Binding a basic surface on the signal recognition particle 19 kDa protein

This site asks a binder to cover exposed hydrophobic and aromatic side chains while living alongside the many lysines and arginines around them. Burying the former is generally favorable, but the charged groups need either to stay in water or to find polar partners. The target is the signal recognition particle 19 kDa protein from a Candidatus Bathyarchaeota archaeon, and the binder is a 71-residue miniprotein with three helices and a long tail ending in acidic residues.

The target sequence: MRSLCKVFTVKLPGKAIVWLVYLDANLPRRLGRKVPKSLAIEAPTLSELTEACKRLKLEFQLREDARYPRIWWGRRGYIIVDKFASKSKLLKTLALEIRRLRNEKAEYGRR

The starting binder: QAEAEFIRLFERTIAAKSPRQMRRRFYRLERAYRRHGYADYIEEAADDAGLDIDEPRRYRAAGEDPPDDDQ

Predicted starting complex, target first:
Amino acid sequence: MRSLCKVFTVKLPGKAIVWLVYLDANLPRRLGRKVPKSLAIEAPTLSELTEACKRLKLEFQLREDARYPRIWWGRRGYIIVDKFASKSKLLKTLALEIRRLRNEKAEYGRR
Amino acid sequence: QAEAEFIRLFERTIAAKSPRQMRRRFYRLERAYRRHGYADYIEEAADDAGLDIDEPRRYRAAGEDPPDDDQ
């Protein structure tokens, strides 16, 4: 099928939803974790997620009060971020950046 | 424009007060995706809303995602 000439309209959703729980090492995949446990973050925070976005120069919108429906009593919040890669790669990239952030803080704090 | 509609419908879906209400609201989101030609995003949207549509069977069949609780 030939593409339509809609020069002024971006047609595909260019945003991804990233719930904080997607990166949580203490959750099974059935309850929301979407990265391998070896890449996941123990007790991640929205501050760490948003800092990771800033360090990666990603635009994001924060929804800090929302509850992931499967664990509505648990950690809150998600971001809406530009989908610069597949959802799986995007999530792994964010998780790795948070790990880098924590490793830097751990090294700095060791004196 | 379509992204704003998707986000609004998604937020209505996750604000649902019951699993049945959530699935009804999700069907509205699903329909919006199809209308705009984004049917391949429906599965991701369901996951983002916490809906368990075929997800267990897809994990067992796909083999791409690791098991829960990686060793």
């Amino acid at each position: 099928m030939r593409s339509l000439c809609k020069v002024f309209t971006v047609k595909l959703p260019g945003k991804a939803i990233v719930w904080l729980v997607y990166l949580d090492a203490n959750l099974p995949r059935r309850l929301g974790r979407k990265v391998p446990k070896s890449l996941a973050i123990e007790a991640p925070t929205l501050s760490e997620l948003t800092e990771a976005c800033k360090r990666l120069k990603l635009e994001f919108q924060l929804r800090e009060d929302a509850r992931y429906p499967r664990i509505w009593w648990g950690r809150r919040g998600y971001i809406i971020v530009d989908k610069f890669a597949s959802k799986s790669k995007l999530l792994k990239t964010l998780a790795l950046e948070i790990r880098r952030l924590r490793n830097e803080k751990a090294e700095y704090g060791r004196r | 424009q379509a992204e704003a509609e998707f986000i609004r419908l998604f937020e209505r879906t996750i604000a649902a007060k019951s699993p049945r209400q959530m699935r009804r609201r999700f069907y509205r989101l699903e329909r919006a995706y199809r209308r705009h030609g984004y049917a391949d995003y429906i599965e991701e949207a369901a996951d983002d809303a916490g809906l368990d549509i075929d997800e267990p069977r897809r994990y067992r069949a796909a083999g791409e995602d690791p098991p829960d609780d990686d060793q």

All structures and outcomes here are computed predictions, and none has been tested by experiment.

In the starting model, binder helix 1 lays Phe10 against target Ile17, Trp19 and Tyr78, with binder Ile14 beside it and binder Glu11 reaching target Arg63. Binder Tyr38 and Tyr41 meet the target loop around Pro13. Helix 3 presents Glu44, Asp47 and Asp48 to target lysines, and the tail aspartates pair with target Arg30 and Arg33. Each candidate is made from, and compared with, the best design so far, which I call the baseline.

Y33D with L51E: a far worse binder, by prediction. In the baseline, Tyr33 on helix 2 only grazes target Pro13, while Leu51, in the loop after helix 3, hydrogen-bonds through its backbone to target Arg70. The candidate cannot be placed reliably on the target, so there are no new contacts to inspect. Both substitutions trade a largely nonpolar side chain for a carboxylate, which might disturb the binder's own packing, but their effects cannot be separated.

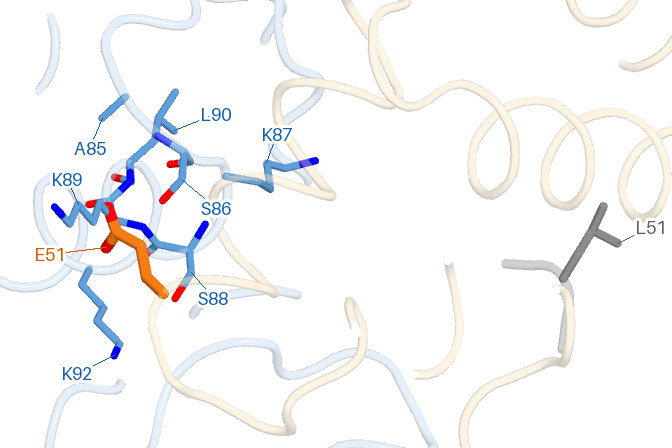
L51E laid onto the earlier pose near target Lys87, Lys89, Leu90 and Lys92, with the old side chain in gray, the new one in orange and target residues in blue. The close-ups each come from a single predicted structure, whose polar contacts are dashed; the text counts only contacts that most of the models share.

The effect of E43K on predicted binding is strongly detrimental. Binder Glu43 lies on helix 3 without a stable partner on the target, yet with lysine there the complex has no dependable arrangement. Reversing a charge near a basic surface could be unfavorable in this particular sequence, but the contacts do not explain a loss this large.

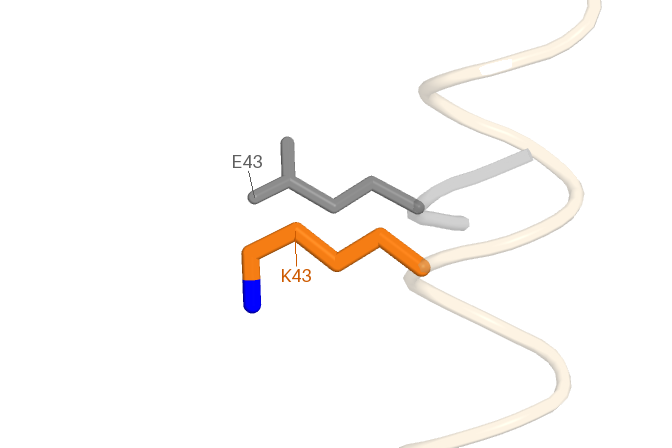
E43K on binder helix 3, with no target residue near enough to be drawn.

The P66E change helps predicted binding. Neither the proline nor the glutamate holds a lasting contact with the target from this spot in the tail. The extra negative charge may suit the basic surface at a distance, or losing the proline may free the tail's backbone, though both ideas are inferences. P66E is carried forward into the baseline.

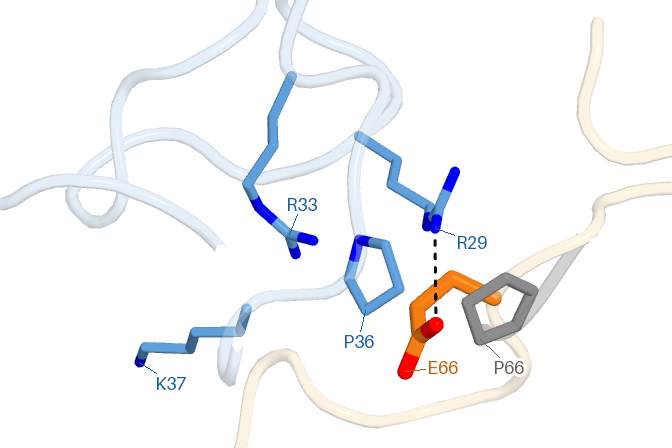
P66E with target Arg29, Arg33, Pro36 and Lys37.

Put simply, Q1G with Y59R is expected to make this binder stick to the target less tightly. The binder's first residue has no settled contact in either form. Tyr59, in the tail, brushes target Arg30, and the arginine that replaces it finds no regular partner. A positive charge is a plausible liability so near a target arginine, as is the loss of the ring, but the glycine may share the blame.

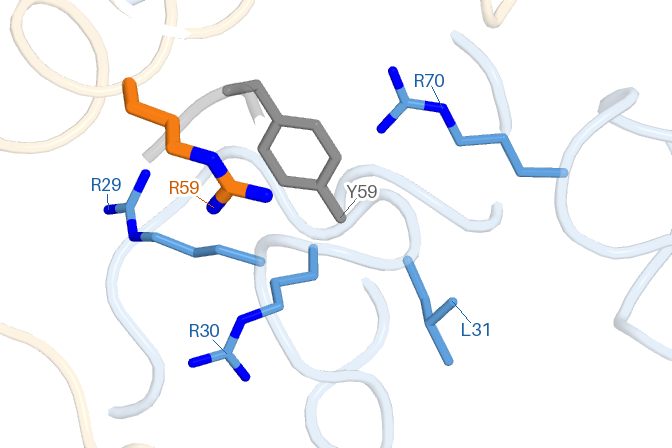
Y59R with target Arg29, Arg30, Leu31 and Arg70.

D47N: a much poorer binder in the prediction. In the baseline, Asp47 on helix 3 forms salt bridges with target Lys34 and Arg70, and its backbone hydrogen-bonds to target Tyr68. With asparagine, no convincing complex emerges. This is an informative comparison, because the amide keeps nearly the same size and shape while giving up the charge. I infer that the carboxylate itself is what this basic part of the target needs.

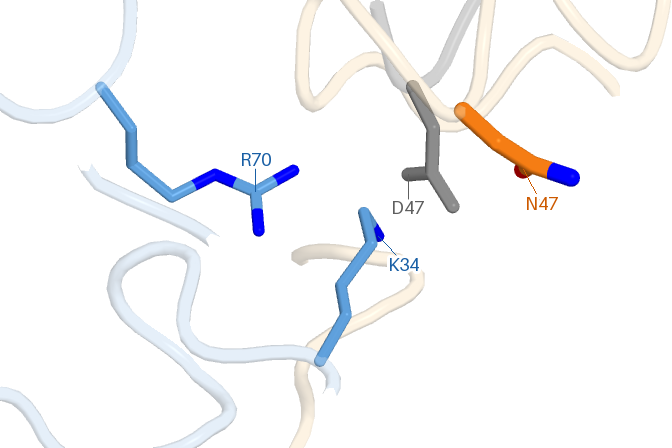
D47N with target Lys34 and Arg70.

The combined effect of F10I and D70Y on computed binding is detrimental. Binder Phe10 spans target Ile17, Trp19 and Tyr78, whereas the shorter, branched isoleucine reaches only Ile17. In the tail, Asp70 pairs with target Arg33, and the neutral tyrosine loses that salt bridge without replacing it.

The binder also shifts. Its Ile7 now rests on target Ile17, its Glu11 lies against target Tyr78, and its Asp47 backbone hydrogen-bonds to target Tyr22, while its Tyr38 comes off target Leu12. The new contacts apparently do not repay the losses, and either substitution could be responsible.

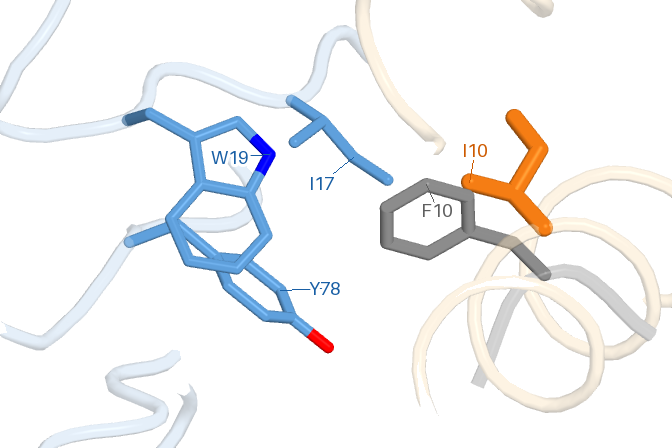
F10I with target Ile17, Trp19 and Tyr78.

The Y59H change hurts modelled binding. The light contact between binder Tyr59 and target Arg30 disappears, histidine establishes nothing in its place, and the pose moves. Arginine and histidine have now both appeared here in poorer candidates, and this time the substitution stands alone. Tyrosine seems to contribute more than its marginal contact suggests, perhaps by helping to organize the tail.

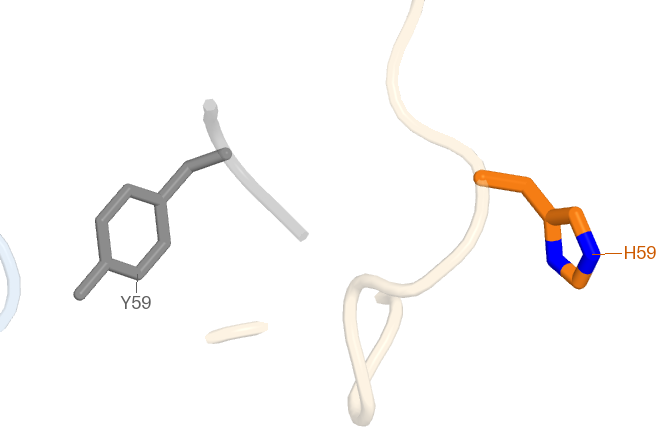
Y59H with the old binder laid onto the new pose and no target residue within drawing range.

Put simply, E3S with L51Y is predicted to make the binder stick more tightly. Glu3, at the start of helix 1, lies against target Pro13 and Gly14, and the smaller serine only skims Pro13 and Lys15. At binder position 51, leucine in the baseline and tyrosine in the candidate both have just a glancing contact with target Arg70.

The visible gains are elsewhere: binder Phe6 settles onto target Pro13, as it did in the starting model, and binder Tyr41 comes against target Lys83. A smaller residue at position 3 may let the helix seat better, or the tyrosine may steady its loop, but neither can be credited alone. Both join P66E in the baseline.

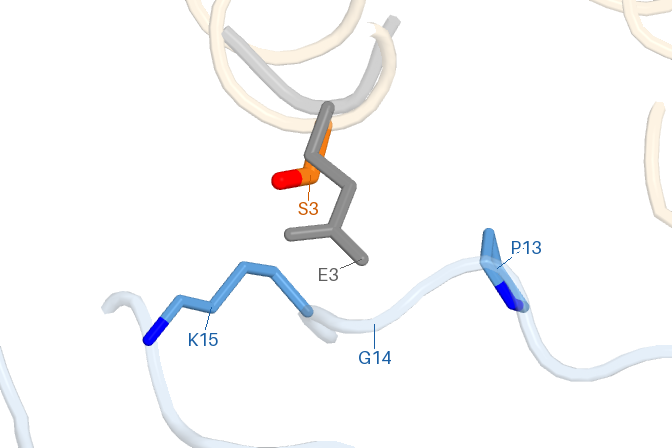
E3S with target Pro13, Gly14 and Lys15.

Q1S with P56Y: no appreciable change in predicted binding. These binder positions, at the amino terminus and in the tail, do not engage the target consistently before or after. The salt bridge from binder Asp70 to target Arg33 is lost without evident cost, which suggests that this pairing is worth little. The baseline stays as it is.

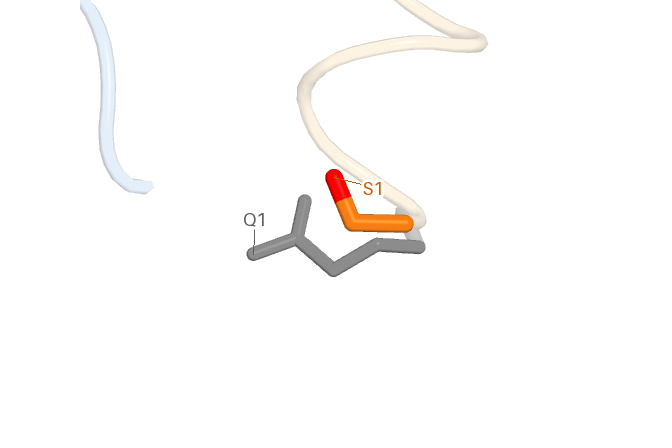
Q1S at the binder's amino terminus, with no target residue close enough to show.

The effect of A15E with Y27W on computed binding is about neutral. Ala15 on binder helix 1 and Tyr27 on helix 2 have no persistent target contacts, and neither do their replacements. An added acid and a larger ring bring no net benefit here, presumably because neither finds a partner, and they are not kept.

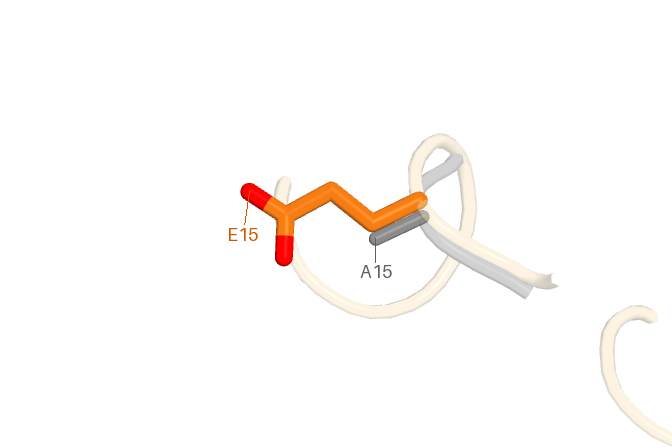
A15E on binder helix 1, with no target residue in drawing range.

The D54E and D69E changes together are roughly neutral for predicted binding. Each keeps its charge and lengthens the side chain by a methylene. Binder position 54 has no stable target partner either way, while Asp69 has a salt bridge to target Arg29 that glutamate does not maintain. Again a tail salt bridge looks dispensable, as solvent-exposed ion pairs often are. The baseline keeps both aspartates.

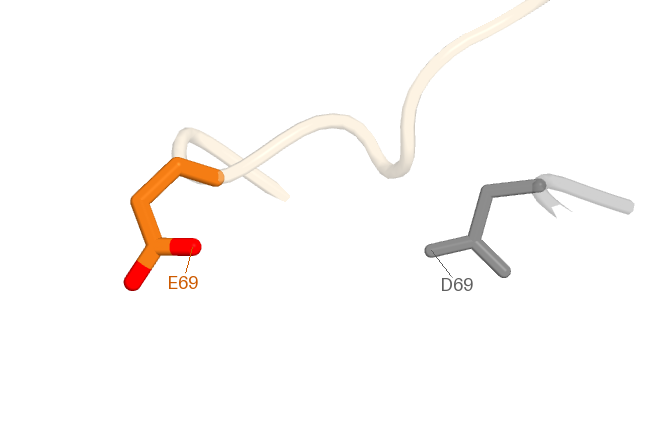
D69E with the old binder laid onto the new pose and no target residue near enough to appear.

D48S is expected to make this binder hold the target far less tightly. Asp48 on helix 3 is closely fitted to the site: it rests against target Ile17, hydrogen-bonds to Tyr22, forms a salt bridge with Lys87 and uses its backbone to hydrogen-bond to Trp19. The serine candidate has no well-defined binding mode. Serine could in principle keep the backbone interaction, but it is shorter and uncharged, so the likely loss is a carboxylate that serves the target's tyrosine and lysine at once.

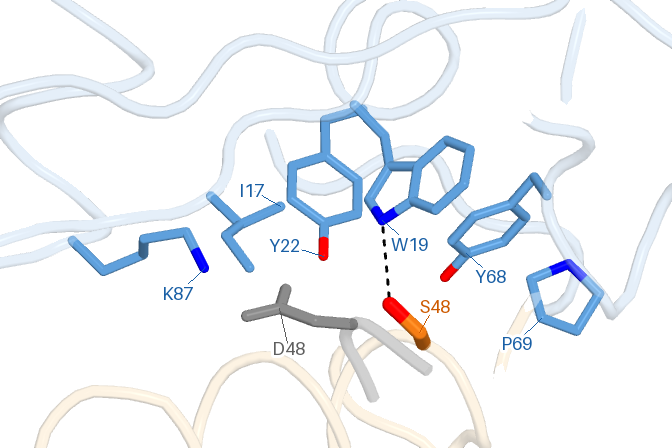
D48S with target Ile17, Trp19, Tyr22, Tyr68, Pro69 and Lys87.

P56Y alone: essentially no change in modelled binding. Neither residue at this tail position stays in contact with the target. Binder Asp70 again lets go of target Arg33, and binder Phe10 loses its contact with target Trp19, without a clear penalty. This agrees with the earlier candidate that paired P56Y with Q1S, and the proline stays.

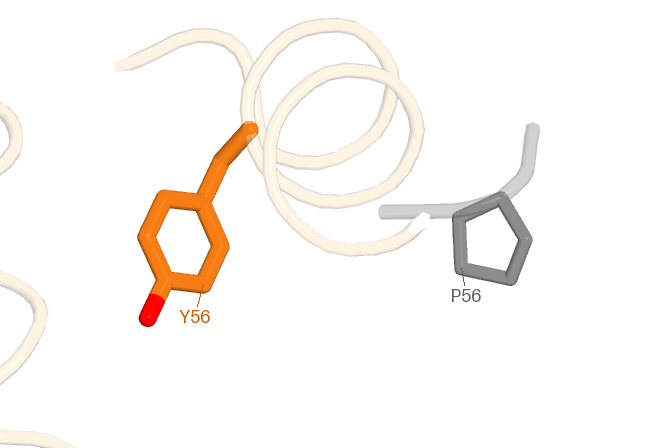
P56Y with the old binder laid onto the new pose and no target residue close enough to draw.

The effect of Y27W alone on predicted binding is also about neutral. Neither ring on binder helix 2 makes a sustained contact with the target. It therefore seems unlikely that the earlier pairing with A15E hid a large gain cancelled by a large loss. The baseline is unchanged.

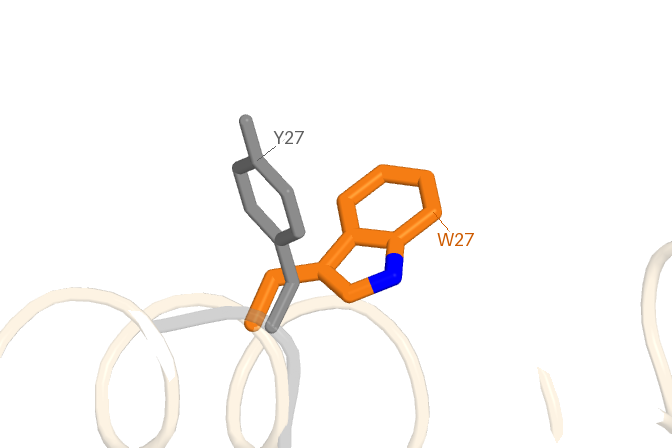
Y27W on binder helix 2, with no target residue near enough to show.

The F10W and E44D changes together hurt computed binding severely. Binder Phe10 sits on target Ile17, Trp19 and Tyr78, while Glu44 on helix 3 pairs with target Lys83 and Lys87 and also lies against the latter. The candidate cannot be positioned with any confidence. Both substitutions preserve chemical class but alter reach: tryptophan may be too bulky for the patch, and aspartate too short for the lysines. Either or both could account for the result.

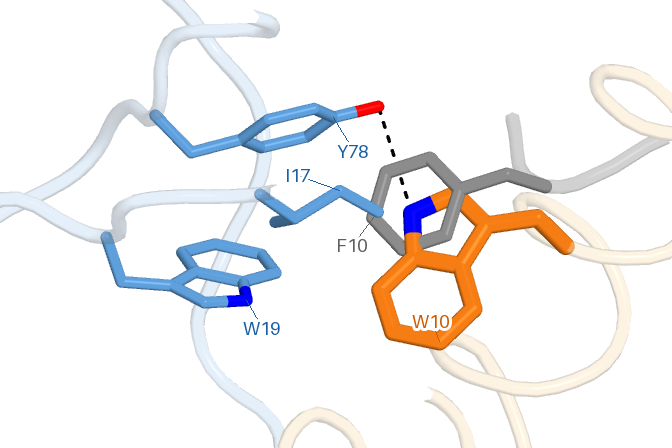
F10W with target Ile17, Trp19 and Tyr78.

Put simply, E43K on the present baseline is predicted to leave the binder sticking about as tightly as before. Neither glutamate nor lysine has a regular target partner, and the substitution is not adopted. The same change was very damaging in the starting design, so its effect appears to depend on the rest of the sequence. Perhaps the baseline with E3S, L51Y and P66E has more margin to absorb it, although the contacts do not show why.

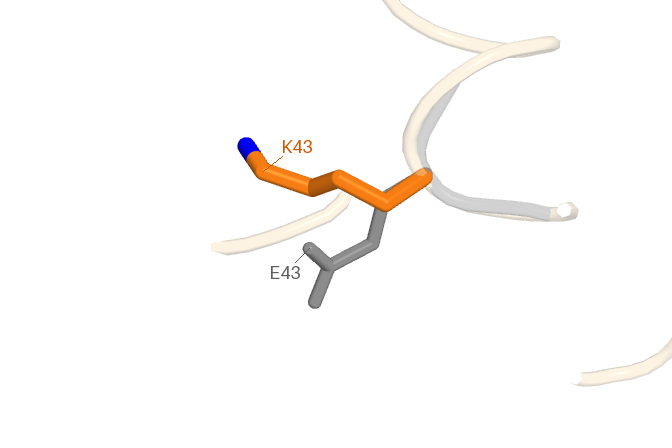
E43K on binder helix 3, with no target residue within drawing range.

F10T with A49I: a far weaker binder, as modelled. In the baseline, Phe10 covers target Ile17, Trp19 and Tyr78, and Ala49 on helix 3 just reaches target Pro69. No trustworthy pose remains after the substitutions. Threonine is probably too small and polar to stand in for the ring, and isoleucine may crowd a space suited to alanine, but the two are not tested apart.

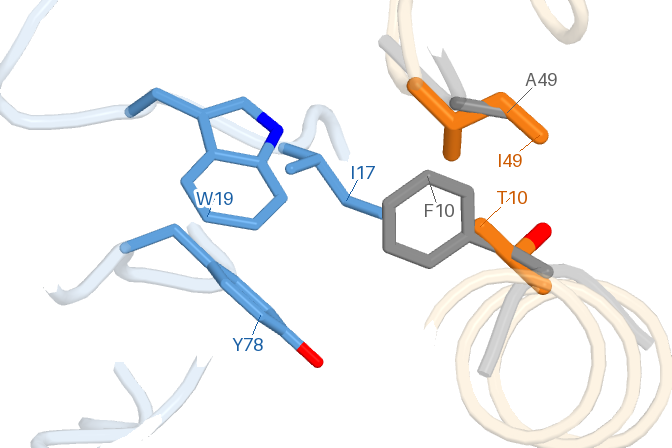
F10T and A49I with target Ile17, Trp19 and Tyr78.

The best design overall carries E3S, L51Y and P66E. It is predicted to bind far better than the starting design, and its interface is modelled with confidence.

Its sequence: QASAEFIRLFERTIAAKSPRQMRRRFYRLERAYRRHGYADYIEEAADDAGYDIDEPRRYRAAGEDEPDDDQ

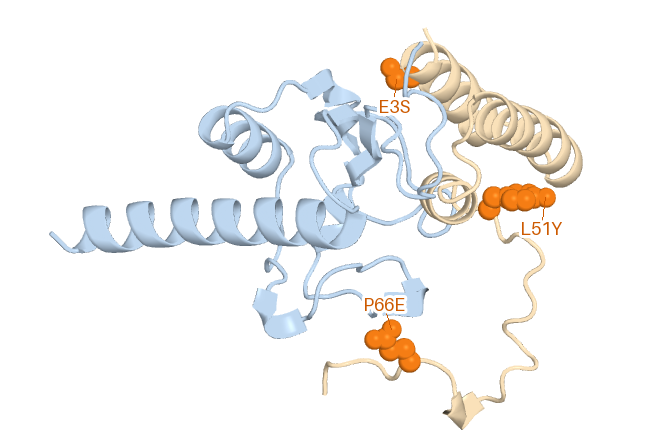
The whole final complex, with the target in pale blue, the binder in pale orange and the side chains that differ from the start as orange spheres.

The predictions favor a binder that sets well-placed carboxylates beside a fitted hydrophobic patch. The clearest requirements are on binder helix 3: Asp47 for target Lys34 and Arg70, and Asp48 for target Tyr22 and Lys87. The neutral replacement tried at each is enough to lose the pose. Glutamate at binder position 44, facing target Lys83 and Lys87, and phenylalanine at position 10, on target Ile17, Trp19 and Tyr78, also look worth keeping, although every candidate that altered them carried a second substitution.

Around these, the modelled interface uses nonpolar binder side chains: Ile7 on target Ile80, Ile14 and Met22 on target Pro69, and the rings of Phe6, Tyr38 and Tyr41 around target Pro13. Binder Glu11 adds polar links to target Arg63 and Tyr78. None of these positions is varied, so the case for them is structural only.

At the margins, the predictions favor Ser3 together with Tyr51, glutamate at position 66 and retention of Tyr59. They are largely indifferent to the substitutions tried at binder positions 15, 27, 54, 56 and 69, and to individual salt bridges from the tail. What they advise against is neutralizing Asp47 or Asp48, resizing the side chains that already fit the central patch and its neighboring lysines, and putting acids at positions 33 and 51 together, however basic the target looks.